The target is a bacterial UPF0175 family protein.

Target sequence: MLVQLQVPDDIAAKLAEKWTDLPRCALEALAVDAYREGVLTAYEVQRMLGLSSRWKTEEFLKRSGAELRYTESDLREDAATLRRALSR

Starting binder sequence: SEFSPEELLELLEKILDRVEAAVKALVEGDAGFDPEEMMIVMEMMMIISELLERLAEGPEEEDESFAKELKEIQEELKELIEELEEEAEEEQ

All structures and effects on binding described here come from computation rather than measurement.

## Mutant 1: R18L, F33L, R54A

In the starting binder, Arg18 lies against target Tyr70 and forms a salt bridge with Asp78. Binder Arg54 hydrogen-bonds to the backbone of target Leu86 and Arg88, while the loop residue Phe33 has no steady partner. Predicted affinity is far lower with these mutations. The mutant cannot be placed reliably on the target, perhaps because two polar anchors disappear together. The starting binder remains the parent sequence.

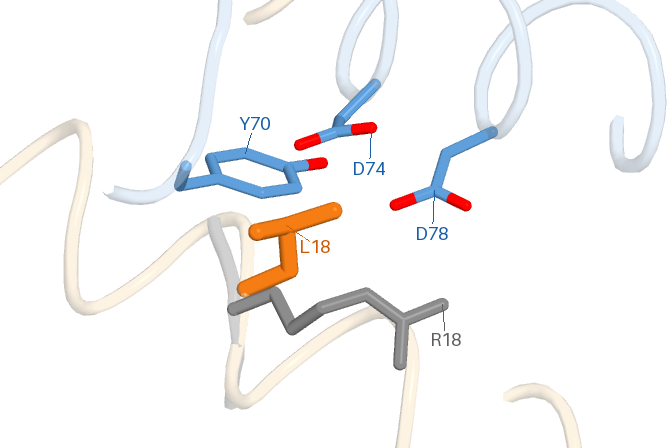
R18L, overlaid on the earlier pose beside target Tyr70, Asp74 and Asp78, with the old side chain gray, the new one orange and target residues blue. Only one of the repeated predictions is pictured each time, with dashes for its possible hydrogen bonds; the text counts only contacts that most of the models share.

## Mutant 2: E50Q, E72Y, E76K

Binder Glu50, in helix 2, touches target Leu86, whereas Glu72 and Glu76 in helix 3 make no lasting contact. The combination is predicted to strengthen binding greatly and becomes the parent sequence. Gln50 stays on Leu86, Tyr72 meets target Tyr43 and Arg54, and Lys76 also lies along that arginine. In helix 1, Glu13 and Asp17 now reach target Tyr43 and Thr41, respectively. Engaging this second patch probably explains the gain, although no mutation is isolated.

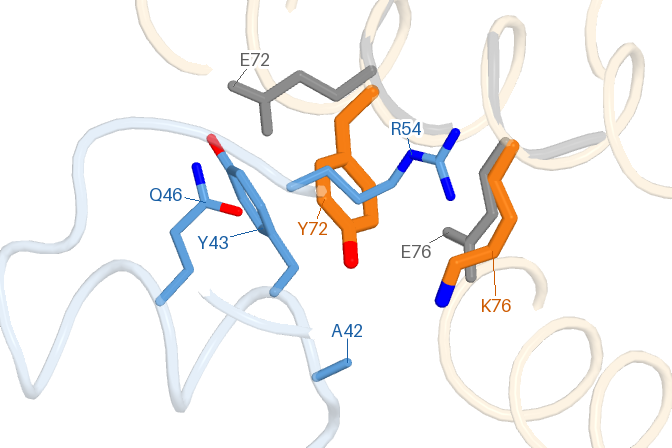
E72Y and E76K near target Ala42, Tyr43, Gln46 and Arg54, with the old binder overlaid on the new pose.

## Mutant 3: D17H, A21V, K76E

Binder Asp17 touches target Thr41 and hydrogen-bonds to the Ala42 backbone; Ala21 and Lys76 rest on target Tyr70 and Arg54, respectively. This mutant is a much poorer predicted binder. His17 bonds to target Tyr35 instead, and Val21 only grazes target Leu68. Glu76 gains a salt bridge to target Arg54, but binder Glu79 loses its own. Disturbed helix 1 contacts may account for the decline.

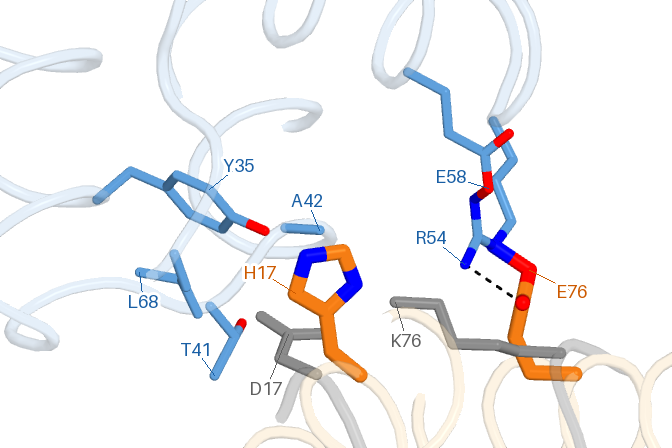
D17H and K76E with target Tyr35, Thr41, Ala42 and Arg54.

## Mutant 4: R18P

In the parent sequence, Arg18 lies across target Leu68 and Tyr70 and pairs with Asp78. Proline is predicted to impair binding severely. Pro18 retains only Tyr70, the binder shifts, and its Glu13 leaves target Thr41 and Tyr43. Both the missing salt bridge and proline's tendency to distort helices are plausible causes.

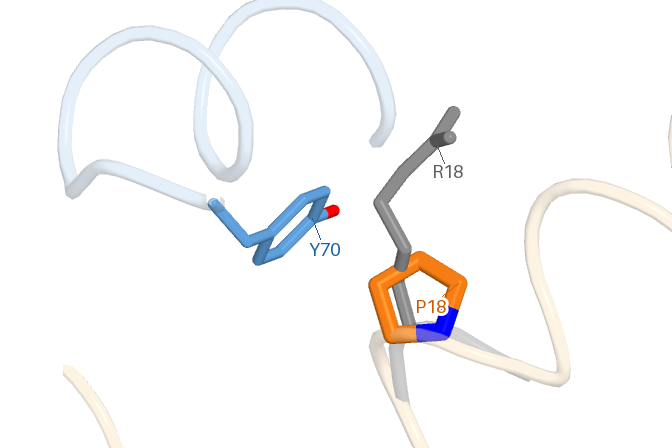
R18P beside target Tyr70, with the old binder overlaid on the new pose.

## Mutant 5: R18K, A21E, E69M

Binder Arg18 pairs with target Asp78, Ala21 sits against target Tyr70, and Glu69 in helix 3 touches target Tyr43. The mutant's predicted affinity is much lower. Lys18 preserves the salt bridge, but Glu21 leaves Tyr70, Met69 has no steady contact, and the binder moves. The mutations at 21 and 69 are therefore the likelier causes; a charged glutamate may fit badly where alanine meets an aromatic ring.

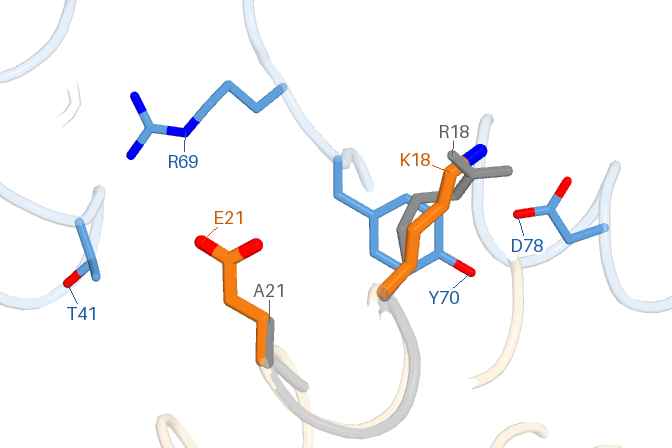
R18K and A21E near target Thr41, Arg69, Tyr70 and Asp78, with the old binder overlaid on the new pose.

## Mutant 6: E79L

Glu79, in binder helix 3, forms a salt bridge with target Arg54. Leucine here is predicted to weaken binding. Leu79 finds no stable partner, and binder Glu13 loses target Thr41 and Tyr43. Binder Glu69 takes up a bridge to the arginine, apparently without compensating, which suggests that the original pair helps to seat this side of the binder.

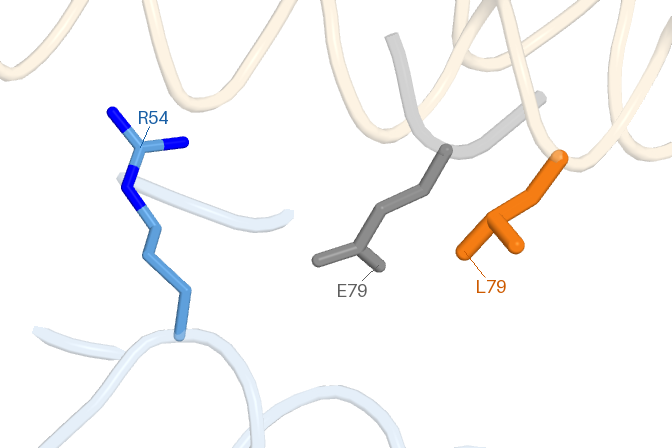
E79L beside target Arg54.

## Mutant 7: R18K, M44Q, I47L

Binder Arg18 contacts target Leu68, Tyr70 and Asp78. In helix 2, Met44 covers target Asp78, Ala79 and Leu82, and Ile47 covers Leu82, Arg83 and Leu86. Predicted affinity is essentially unchanged, and the parent sequence is kept. Lys18 reproduces the arginine's contacts, Gln44 hydrogen-bonds to the target Leu75 backbone, and Leu47 gives up Leu86. New salt bridges from binder Glu20 and Lys24 to target Arg54 and Glu58 may offset the lost packing.

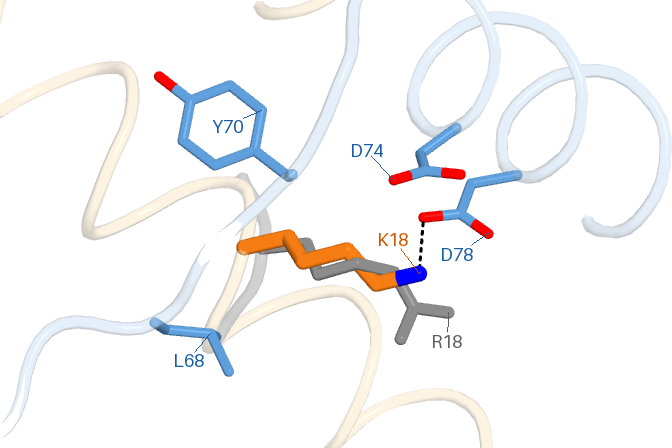
R18K with target Leu68, Tyr70, Asp74 and Asp78.

## Mutant 8: I15V, D17E, E69K

Binder Ile15 rests on target Asp78 and Leu82, Asp17 engages target Thr41 and Ala42, and Glu69 touches target Tyr43. Together the mutations are predicted to diminish binding sharply. Each new residue keeps its predecessor's partners. Binder Glu13 loses target Tyr43 and Arg18 loses target Leu68, but the contacts do not readily explain so large a drop.

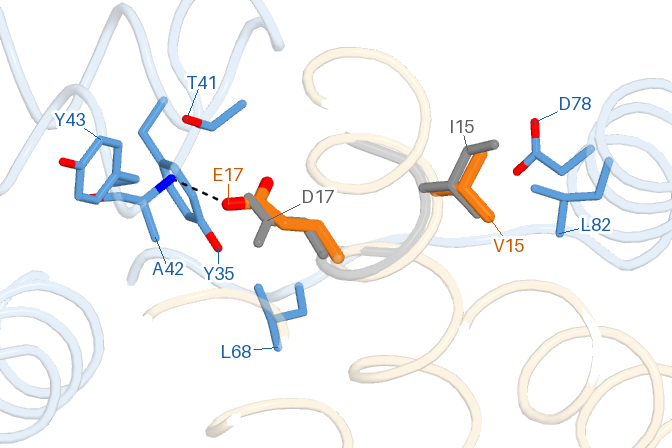
D17E and I15V with target Thr41, Ala42, Asp78 and Leu82.

## Mutant 9: D17E, I40Y, Y72W

Binder Asp17 bonds to the target Ala42 backbone, Ile40 in helix 2 grazes target Ala79, and Tyr72 lies against target Tyr43 and Arg54. The result is a poorer predicted binder. Glu17 keeps the backbone bond but trades target Thr41 for Tyr35, Tyr40 meets target Arg76, and Trp72 spreads onto target Ala42, Gln46 and Thr57. Broader contact is evidently not enough. Since mutant 8 also carries D17E, the longer acid may fit less well, though it is not tested alone.

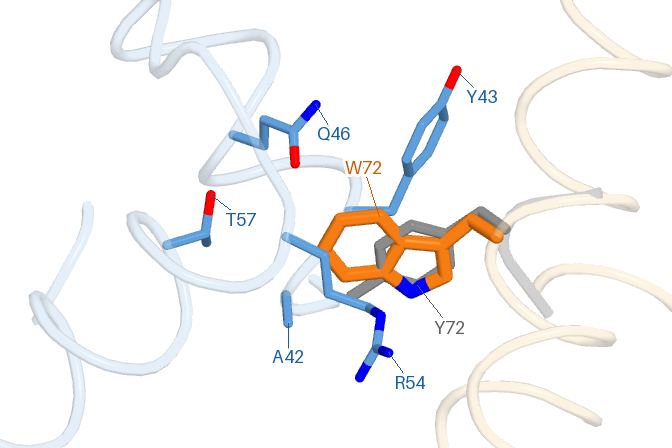
Y72W with target Ala42, Tyr43, Gln46, Arg54 and Thr57.

## Mutant 10: R18K

Only binder Arg18 changes, the partner of target Leu68, Tyr70 and Asp78. Predicted affinity stays about the same, and the parent sequence retains arginine. Lys18 preserves both packing and salt bridge, suggesting that a long chain with a positive tip suffices. This also points to A21E, E69M or both as the liability in mutant 5.

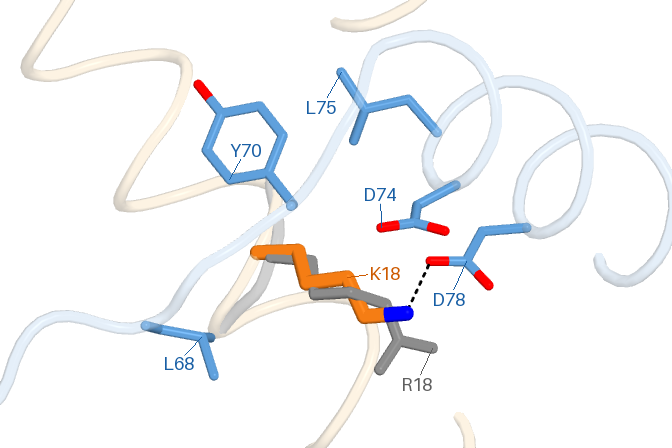
R18K among target Leu68, Tyr70, Asp74, Leu75 and Asp78.

## Mutant 11: E13D, E69R, L77T

Binder Glu13 hydrogen-bonds to target Thr41 and, like Glu69, touches target Tyr43; Leu77 in helix 3 has no steady target contact. These mutations are predicted to improve binding, and all enter the parent sequence. Asp13 keeps the Thr41 bond, and Thr77 remains off the interface. Arg69 keeps Tyr43 and adds a salt bridge to target Glu44, which Lys69 does not make in mutant 8. This pairing is a plausible source of the gain, but the contributions cannot be separated.

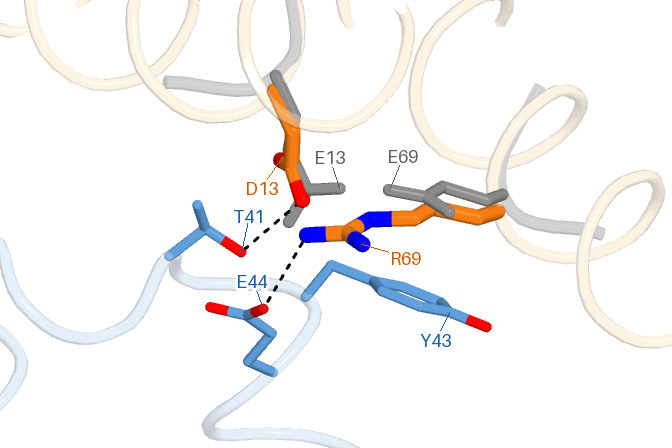
E13D and E69R with target Thr41, Tyr43 and Glu44.

## Mutant 12: L8F, R18I, I47D

Binder Leu8 brushes target Ala85, Arg18 holds target Tyr70 and Asp78, and Ile47 sits among target Leu82, Arg83 and Leu86. Predicted affinity is far lower after these mutations, and no reliable bound arrangement emerges. Isoleucine cannot pair with Asp78, and Asp47 would put a charge against two leucines, so either could be responsible.

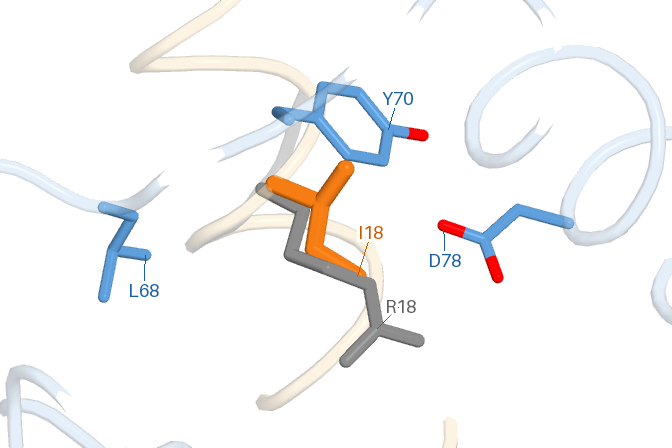
R18I overlaid on the earlier pose, beside target Leu68, Tyr70 and Asp78.

## Mutant 13: F3V, A21F, K76E

Phe3, in the binder's N-terminal loop, touches target Ala85; Ala21 skims target Leu68, and Lys76 lies along target Arg54. The set is predicted to impair binding. Val3 loses its contact, although Phe21 reaches target Glu67 and Leu68. Glu76 stays on Arg54 but approaches target Glu58. Lost packing and repulsion between the acids may outweigh what Phe21 adds.

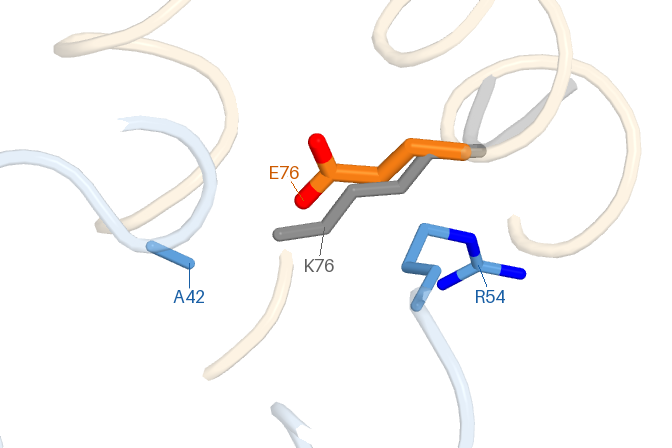
K76E beside target Ala42 and Arg54.

## Mutant 14: E2R, L12F, E36D

Binder Glu2 has no steady partner, Leu12 lightly touches target Leu82, and Glu36 forms a salt bridge with target Arg76. This is a far poorer predicted binder. Phe12 settles against Leu82, but Arg2 comes close to the like-charged target Arg88, and the shorter Asp36 loses the bridge. Binder Asp13 and Asp17 also lose their hydrogen bonds to target Thr41 and Ala42. These polar setbacks probably add up.

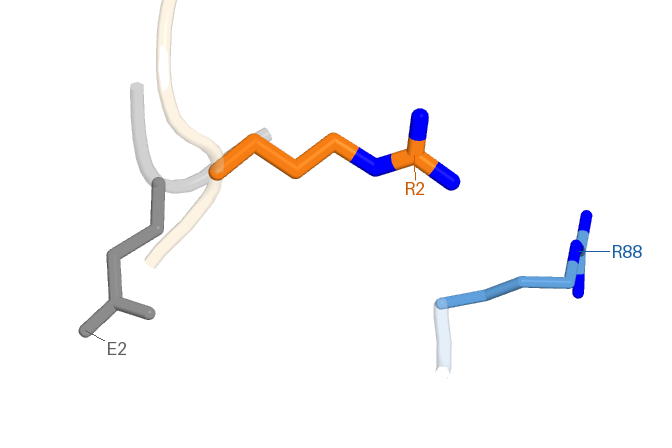
E2R beside target Arg88, with the old binder overlaid on the new pose.

## Mutant 15: I40L

In the current parent sequence, Ile40 contacts target Leu75 and Arg76. Leucine is predicted to boost binding and is carried forward. Leu40 rests on target Arg76 and Ala79, and binder Arg18 regains target Leu68. Because the two side chains are isomers, shape is the likely reason: leucine branches farther from the backbone and also favors helices more.

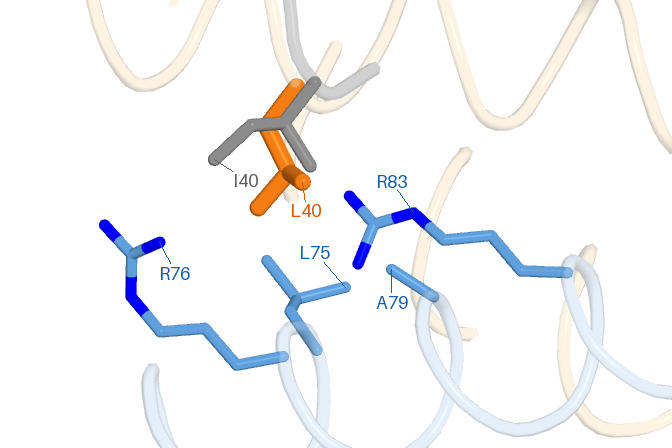
I40L with target Leu75, Arg76, Ala79 and Arg83.

## Mutant 16: E2Y, R18T, E36D

Binder Glu2 now pairs with target Arg84, Arg18 engages target Leu68, Tyr70 and Asp78, and Glu36 only skims target Arg76. The mutations are predicted to weaken binding greatly. Tyr2 moves to target Arg88, Asp36 has no stable contact, and Thr18 scarcely reaches the arginine's former partners. Losing the bridges to Asp78 and Arg84 is the probable cause.

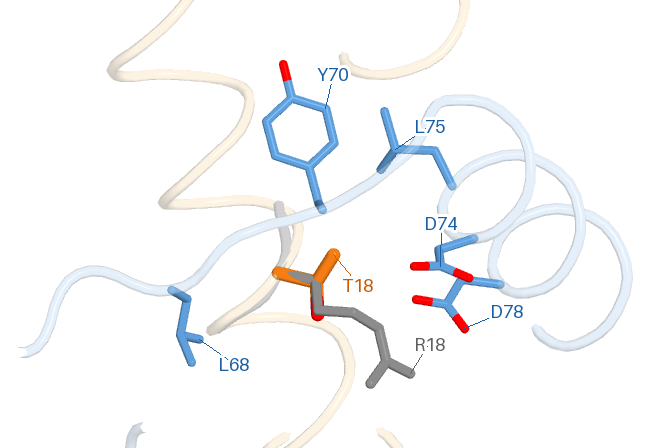
R18T among target Leu68, Tyr70, Asp74, Leu75 and Asp78.

## The resulting binder

The best design is mutant 15, which carries E13D, I40L, E50Q, E69R, E72Y, E76K and L77T. Its predicted affinity is far higher than that of the starting binder.

Final sequence: SEFSPEELLELLDKILDRVEAAVKALVEGDAGFDPEEMMLVMEMMMIISQLLERLAEGPEEEDESFAKRLKYIQEKTKELIEELEEEAEEEQ

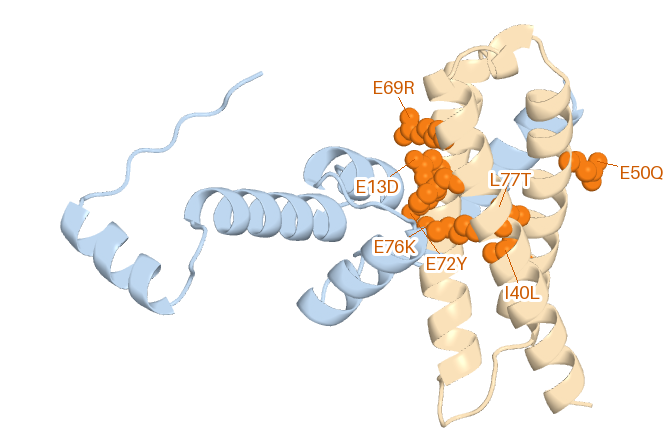
The final complex, with the target pale blue, the binder pale orange and side chains that differ from the start as orange spheres.

The predictions favor a binder that covers two target surfaces. Along the target helix from Leu75 to Leu86, they favor nonpolar side chains at binder positions 11, 15, 40, 47, 48 and 51, with leucine preferred to isoleucine at 40. Position 44 takes methionine, or glutamine in one combination. Position 18 needs a long, positive side chain, arginine or lysine, to lie on target Tyr70 and pair with Asp78.

On the second surface, the favored design uses Asp13 and Asp17 to hydrogen-bond to target Thr41 and the Ala42 backbone, and Arg69 to pair with target Glu44. Binder Tyr72 lies against target Tyr43 and Arg54, with Lys76 alongside that arginine and Glu79 balancing its charge.

The clearest changes to avoid are proline at binder position 18 and leucine in place of the acid at 79. Combined mutations also argue, less firmly, against other uncharged residues at 18, replacing Asp17, enlarging Ala21, shortening Glu36, and placing an acid at 47 or 76.